Point mutations in a minibinder against bacterial holo-[acyl-carrier-protein] synthase

A tryptophan with leucines for neighbours was the most distinctive residue of the site on the target, bacterial holo-[acyl-carrier-protein] synthase. The binder was a helical protein of 70 residues. All structures and binding outcomes described here were predicted by computer, and none was measured.

Target sequence: MIYGIGTDLVEVERIKKELASYGEKFMNMLFTESEKTYCTRAENLAIQAQCFAARFAAKEAFLKALGSGLRGGLKWKDVEVVNNGLGKPELHMQNTAKQICDDAGINKIHVSLSHTKESAIAVVILEKLEIEIGG

Starting binder sequence: GKREFEEMLDHSFFIVADLMVKSGTKKAHELFDQLFEVAESGDMEILKRLHRESIEELQKYREEERRKNQ

Folding the sequences together gives this model.
Amino acid sequence: MIYGIGTDLVEVERIKKELASYGEKFMNMLFTESEKTYCTRAENLAIQAQCFAARFAAKEAFLKALGSGLRGGLKWKDVEVVNNGLGKPELHMQNTAKQICDDAGINKIHVSLSHTKESAIAVVILEKLEIEIGG
Amino acid sequence: GKREFEEMLDHSFFIVADLMVKSGTKKAHELFDQLFEVAESGDMEILKRLHRESIEELQKYREEERRKNQ
């Protein structure tokens, strides 16, 4: 059963400007060490900004799919994009985000990312599997 | 106490970082800078003001988005 669907579009230039203006201060608010390590593998700043924009879009898409928005004790780093061994992005929930998913019975999370030089998009689908109890 | 200060600071940063990406206004950047200053000083009264201003800025952004969609 689909609990929620969210999508978000992020302008790469906006991320690039914030990275240029604030550097680590900005990155440390939004991104985990794992995400920073992954996105900074490339030396090209435009490619880095595309990577970070996609990760931010994923976090926003998750919030939209959840329906709670910015309220509560959620932190940006509670929602982490991790690439598996085949390079496929997956969402890992931590702390408050994980607790919210557990409380809602959300047990499958799907993410898809895409980008151009100008924009990044993420789609997130949250699934809730019902468990039948026999009498 | 110290936990209340940290929770309000974290919530303020959450709001302002989001606004920097979504709208990029001068006000959002000013709030971001001031939040770092208050984190060093520990001044709860200044933090309360910044938190209120962050919420107000978010509300303005949401109102503008609603008008664009009408």
């Amino acid at each position: 059963m689909i609990y929620g669907i969210g999508t978000d579009l992020v302008e790469v230039e906006r991320i690039k400007k914030e990275l240029a203006s604030y550097g680590e201060k900005f990155m440390n608010m939004l991104f985990t060490e794992s995400e920073k390590t992954y996105c900074t593998r490339a030396e090209n700043l435009a490619i880095q900004a595309q990577c970070f924009a996609a990760r931010f879009a994923a976090k926003e898409a998750f919030l939209k799919a959840l329906g709670s928005g910015l309220r509560g004790g959620l932190k940006w780093k509670d929602v982490e994009v991790v690439n598996n061994g085949l390079g496929k992005p997956e969402l890992h929930m931590q702390n408050t985000a994980k607790q919210i998913c557990d409380d809602a019975g959300i047990n499958k999370i799907h993410v898809s990312l895409s980008h151009t030089k100008e924009s990044a998009i993420a789609v997130v689908i949250l699934e809730k599997l019902e468990i039948e109890i026999g009498g | 106490g110290k936990r209340e200060f940290e929770e309000m600071l974290d919530h303020s940063f959450f709001i302002v970082a989001d606004l920097m990406v979504k709208s990029g206004t001068k006000k959002a950047h000013e709030l971001f800078d001031q939040l770092f200053e208050v984190a060093e000083s520990g001044d709860m009264e200044i933090l309360k003001r910044l938190h209120r201003e962050s919420i107000e800025e978010l509300q303005k952004y949401r109102e503008e988005e609603r008008r664009k969609n009408q």

The binder's first helix lay against the target's Trp76 and a surface that included Ile15, Phe26, Met29, Phe56 and Leu70. Its second helix faced the target's Glu18, Tyr22 and Lys25. Each design was made from, and compared with, the best sequence so far, called the template.

Val21Asp placed an acid in the first helix, where the valine had rested against target Ile15, Phe26 and Phe56 and made a backbone hydrogen bond to Arg14. Predicted binding was far weaker, and the template was kept. The variant could not be placed reliably on the target, so its contacts were unknown. The likely cost was forcing a charge, which is best surrounded by water, into a hydrophobic patch.

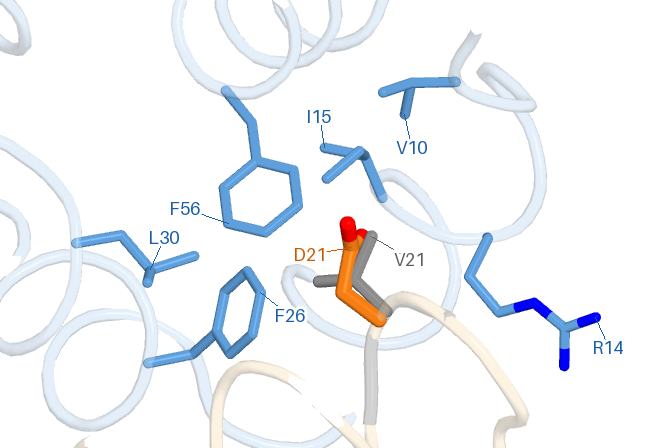
Val21Asp laid onto the template's pose, with the old side chain in gray, the new one in orange and target residues, including Ile15, Phe26 and Phe56, in blue. Only one of the repeated predictions is pictured each time, with dashes for its possible hydrogen bonds; some don't hold up in repeat predictions, and the text doesn't count them.

Phe36Tyr added a hydroxyl to a ring in the second helix that lay against target Lys25. Predicted affinity was about the same, and the mutation was not retained. The tyrosine met Lys25 as the phenylalanine had, and its hydroxyl apparently found no useful partner.

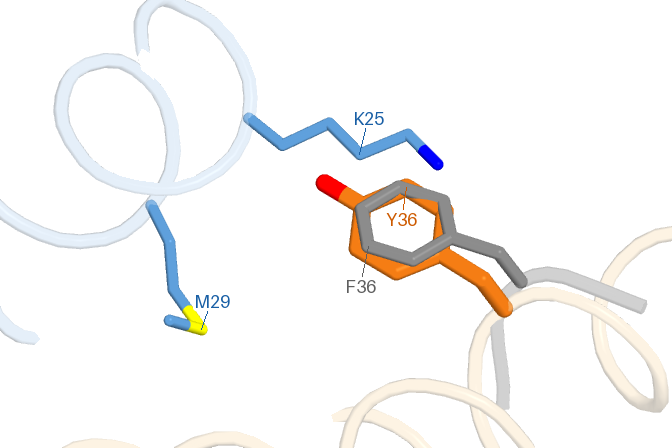
Phe36Tyr beside target Lys25 and Met29.

Ser23Gln lengthened a polar residue in the first helix whose backbone had been hydrogen bonded to target Arg14. Predicted binding hardly moved, so the template stood. The glutamine only grazed Arg14, but the backbone of binder Met20 gained a hydrogen bond to that arginine, which may have compensated.

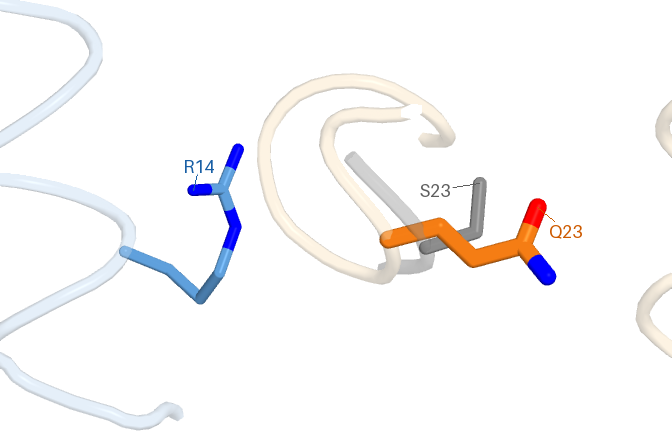
Ser23Gln beside target Arg14.

Phe36Gln exchanged the ring lying on target Lys25 for a flexible amide. This left predicted affinity essentially unchanged and was not carried forward. The glutamine made only glancing contact with target Tyr22 and Lys25, suggesting that the ring's packing had contributed little.

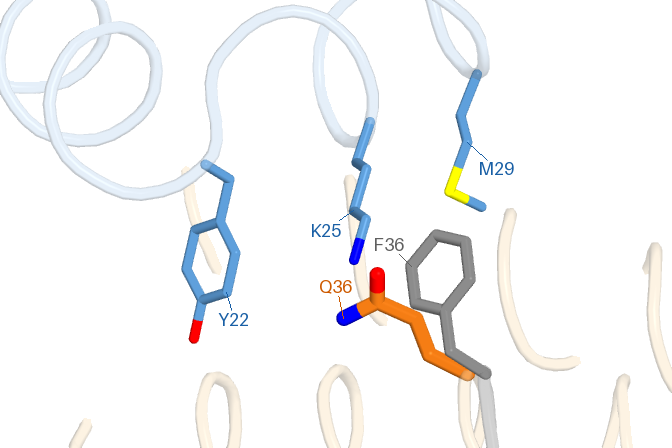
Phe36Gln with target Tyr22, Lys25 and Met29.

Asp33Asn neutralized a second-helix residue that had touched target Tyr22 and formed a hydrogen bond with it. The design was predicted to bind about as well as the template, which was kept. The asparagine scarcely reached Tyr22. The lost bond was probably worth little, as is common where water can substitute for a polar partner.

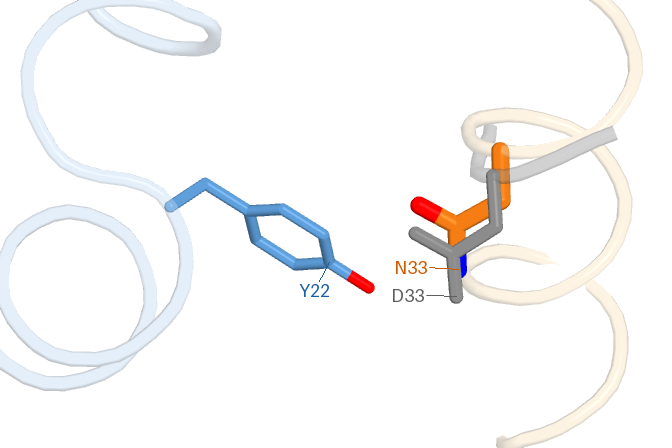
Asp33Asn beside target Tyr22.

His29Trp enlarged a second-helix ring that had sat against target Glu18 and Tyr22 and was hydrogen bonded to the glutamate. Predicted affinity was much lower, and the histidine stayed. The tryptophan contacted target Glu18, Ser21 and Tyr22 but made no such bond. Elsewhere, binder Asp10 lost its salt bridge to target Lys75 and binder Met20 left target Tyr22, while new contacts formed with target Gly72, Gly73 and Trp76. The bulky ring may thus have both removed a useful polar pairing and shifted the binder.

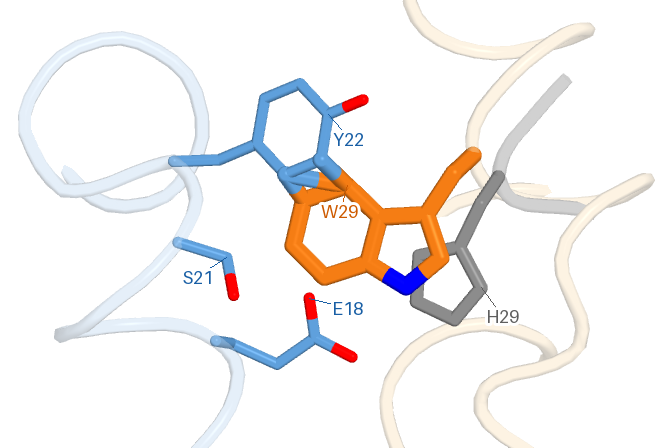
His29Trp with target Glu18, Ser21 and Tyr22.

Phe36Trp put a larger aromatic group in place of the ring on target Lys25. There was no appreciable change in predicted binding, and the template remained. The tryptophan reached target Met29 as well as Lys25. Since tyrosine, glutamine and tryptophan all fared like phenylalanine, this position appeared to be peripheral.

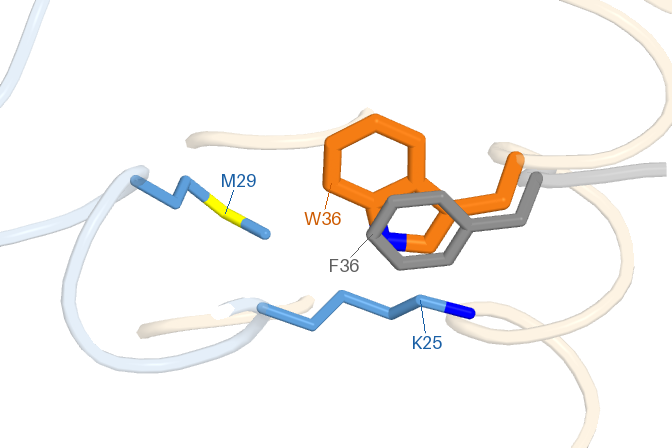
Phe36Trp beside target Lys25 and Met29.

Lys22Trp replaced a first-helix lysine that had formed a salt bridge with target Glu60. The mutation was predicted to weaken binding and was dropped. The tryptophan made a hydrogen bond to Glu60 and a backbone hydrogen bond to target Arg14, while binder Ser23 lost its own bond to that arginine. A neutral ring was probably a poorer partner than a positive charge for this acidic part of the target.

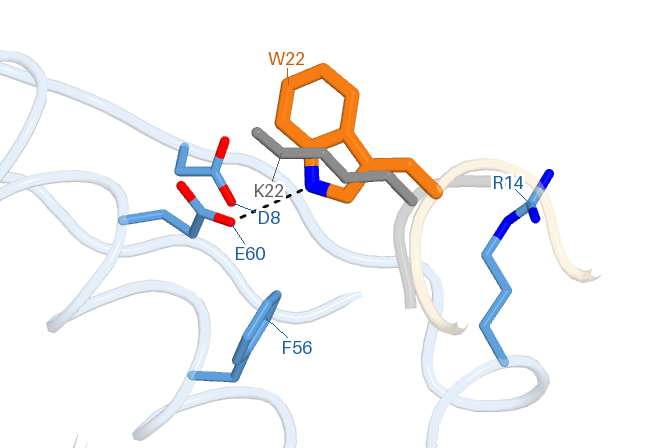
Lys22Trp with target Asp8, Arg14, Phe56 and Glu60.

Phe32His altered a second-helix ring that had nestled among target Tyr22, Lys25 and Met29. Predicted binding was weaker, so the phenylalanine was retained. The histidine kept Tyr22 and Met29 but not Lys25, and binder Lys22 gained packing against target Glu60. A smaller, more polar ring presumably covered this largely nonpolar surface less well.

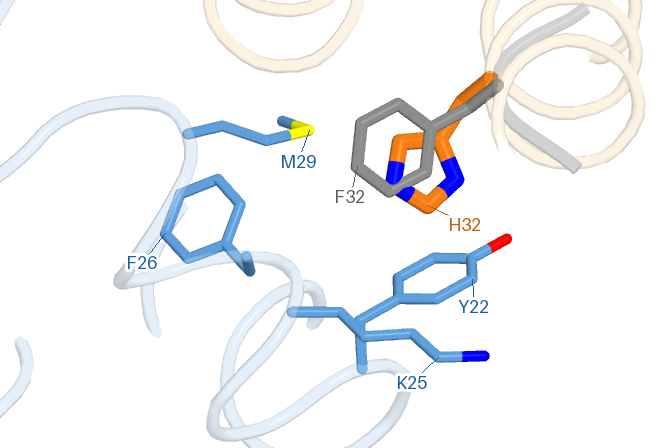
Phe32His with target Tyr22, Lys25, Phe26 and Met29.

Met20Asn introduced a short amide in the first helix, where the methionine had lain across target Glu18 and Tyr22. The design had lower predicted affinity and was set aside. The asparagine kept Glu18 and took over the backbone hydrogen bond to target Arg14 from binder Ser23, but it did not reach Tyr22. Binder His29 also rearranged, trading its packing on Glu18 for a backbone hydrogen bond to Tyr22. The position seemed to need methionine's length and nonpolar surface.

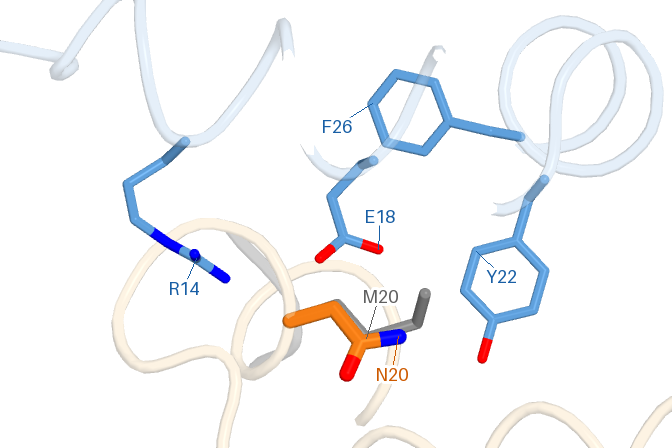
Met20Asn with target Arg14, Glu18, Tyr22 and Phe26.

Ala17Thr enlarged a small first-helix residue that had only brushed target Leu30 and Trp76. Predicted affinity was higher, and this design became the template. The threonine settled against target Met29 and Leu30 and formed a hydrogen bond with Trp76, although binder Phe14 lost its backbone bond to that tryptophan. Threonine probably filled unused space, offering a methyl group to its nonpolar neighbours and a hydroxyl to the tryptophan.

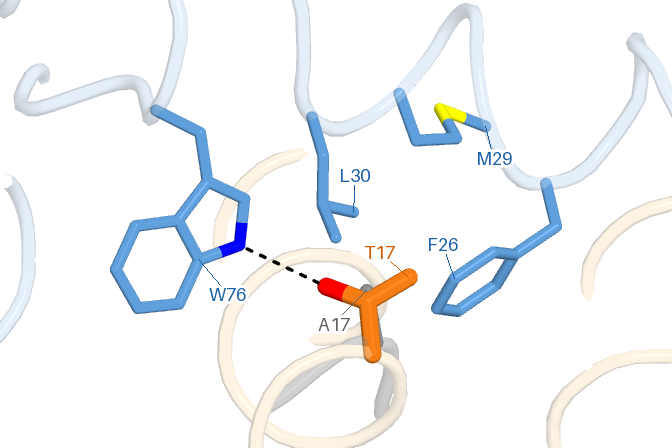
Ala17Thr with target Phe26, Met29, Leu30 and Trp76.

Phe14Glu, made on the template carrying Thr17, substituted an acid for a first-helix ring surrounded by target Leu63, Leu70, Leu74, Lys75 and Trp76. It was predicted to weaken binding and was not adopted. The glutamate made hydrogen bonds with both the backbone and the side chain of Trp76, but lost Leu63 and Leu74. The polar contacts apparently did not repay the lost packing and the cost of a charge among leucines.

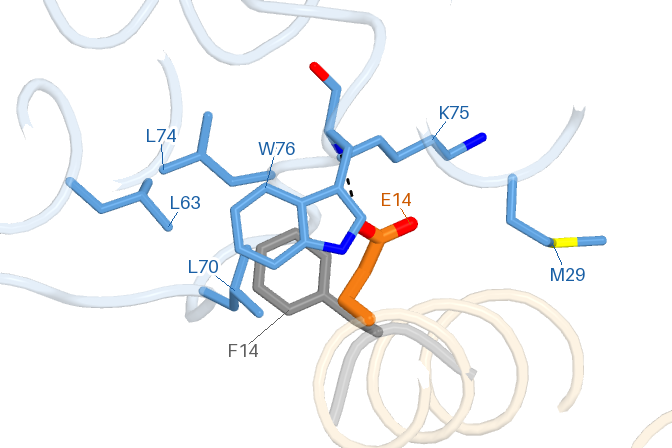
Phe14Glu with target Leu63, Leu70, Leu74, Lys75 and Trp76.

Lys26Glu reversed the charge of a second-helix residue that had no lasting contact with the target. Predicted affinity stayed level, and the template was unchanged. The glutamate likewise found no steady partner, which probably explained the indifference to charge.

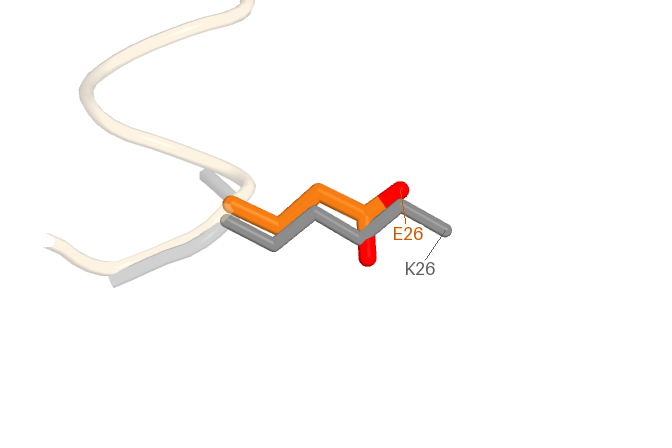
Lys26Glu, with no target residue near enough to be drawn.

Met20Glu introduced a charge where, in the current template, the methionine touched target Glu18, Tyr22 and Phe26 and made a backbone hydrogen bond to Arg14. Binding was predicted to be far weaker, and the methionine was kept. Of those partners the glutamate retained only Glu18, bringing like charges together. Binder Thr17 lost its contact with target Met29 and its bond to Trp76, and binder Lys22 lost its salt bridge to target Glu60, although binder Phe14, Lys22 and Phe36 picked up other contacts. Repulsion on top of lost nonpolar packing could explain why the penalty was larger than that seen with neutral asparagine.

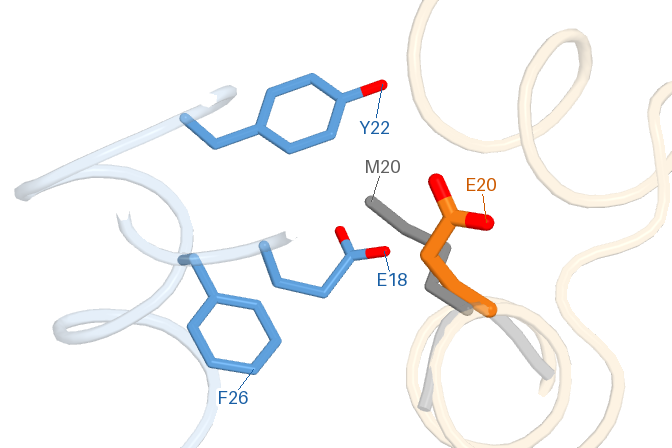
Met20Glu with target Glu18, Tyr22 and Phe26.

Asp18Tyr placed an aromatic ring in the first helix, where the aspartate had touched target Trp76 and lain close to Glu60. The mutation was predicted to strengthen binding and joined Thr17 in the template. The tyrosine lay against target Glu60, Leu70 and Trp76. Binder His11 gained hydrogen bonds to the backbone of target Leu70 and Gly72, and binder Phe14 recovered its backbone bond to Trp76, while binder Lys22 lost its salt bridge to Glu60. Relief of repulsion between the acids and broader packing were both plausible causes, which this design could not separate.

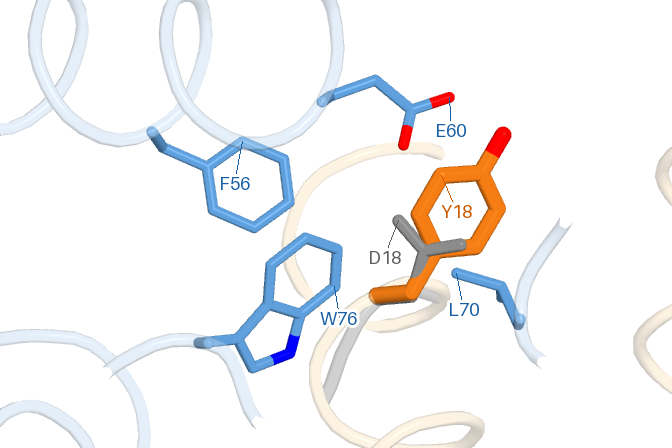
Asp18Tyr with target Phe56, Glu60, Leu70 and Trp76.

Phe14Met gave the new template a flexible chain in place of the ring that contacted target Leu63, Leu70, Leu74, Lys75 and Trp76. Predicted binding was comparable, and the phenylalanine stayed. The methionine kept the backbone hydrogen bond to Trp76 and all these neighbours except Leu63, while binder His11 lost its bond to target Gly72. The pocket therefore seemed to require nonpolar bulk more than an aromatic ring.

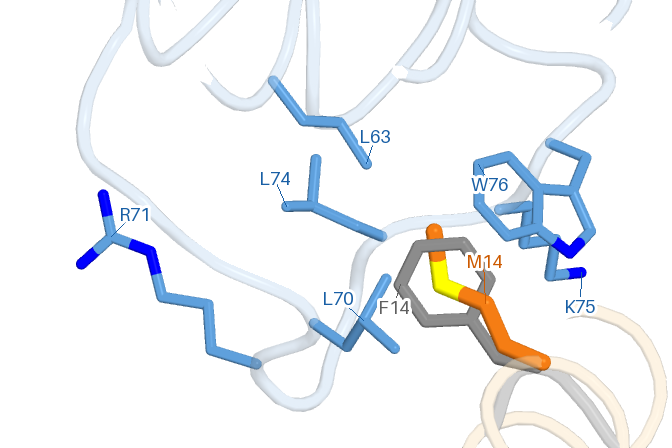
Phe14Met with target Leu63, Leu70, Leu74, Lys75 and Trp76.

Phe14Glu was then made with Tyr18 present, again replacing the ring held by the target's leucines, Lys75 and Trp76. Predicted affinity was lower, and the template was retained. As before, the glutamate formed hydrogen bonds with Trp76 and lost target Leu63 and Leu74. Binder His11 also lost its hold on the target loop at Leu70 and Gly72, whereas binder Lys22 and Phe32 gained contacts with target Arg14 and Met29, respectively. The same result on a different template supported the inference that this pocket disfavored an acid.

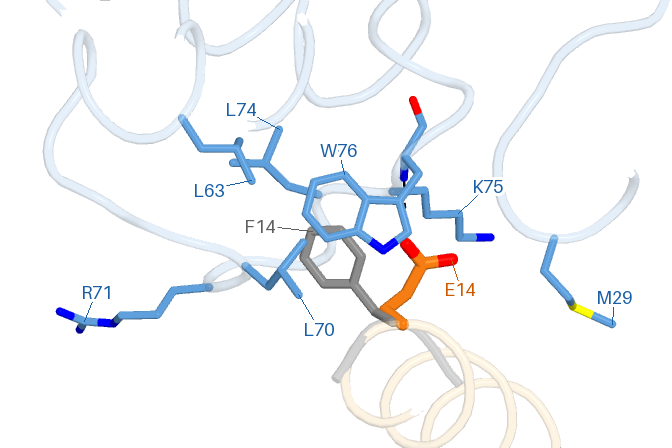
Phe14Glu with target Met29, Leu63, Leu70, Arg71, Leu74, Lys75 and Trp76.

The best design overall was Ala17Thr/Asp18Tyr. Its predicted binding was far stronger than that of the starting binder, and its interface was modelled with confidence.

Final binder sequence: GKREFEEMLDHSFFIVTYLMVKSGTKKAHELFDQLFEVAESGDMEILKRLHRESIEELQKYREEERRKNQ

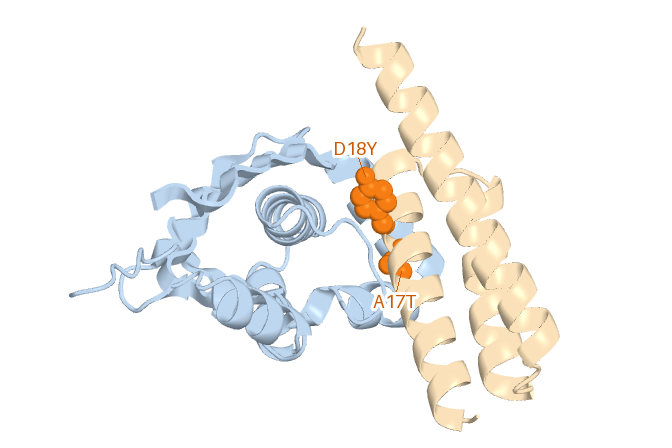
The whole final complex, with the target in pale blue, the binder in pale orange and the side chains of Ala17Thr/Asp18Tyr as orange spheres.

Taken together, the predictions favored a binder whose first helix presented a largely nonpolar face to the target. They favored phenylalanine or methionine at binder position 14, among the leucines beside target Trp76, and threonine over alanine at position 17, where it could both pack and bond to that tryptophan. Tyrosine was preferred to aspartate at position 18, next to target Glu60. Methionine suited position 20, reaching target Tyr22 and Phe26, and valine suited position 21, against target Ile15, Phe26 and Phe56.

Around this core, the predictions favored lysine at binder position 22, which paired with target Asp8 in the final model, a compact hydrogen-bonding histidine at position 29 and a nonpolar ring at position 32. Binder positions 23, 26, 33 and 36 tolerated the mutations tried. The changes to avoid, by these predictions, were acids at binder positions 14, 20 and 21, smaller polar side chains at 20 and 32, and tryptophan at 22 or 29.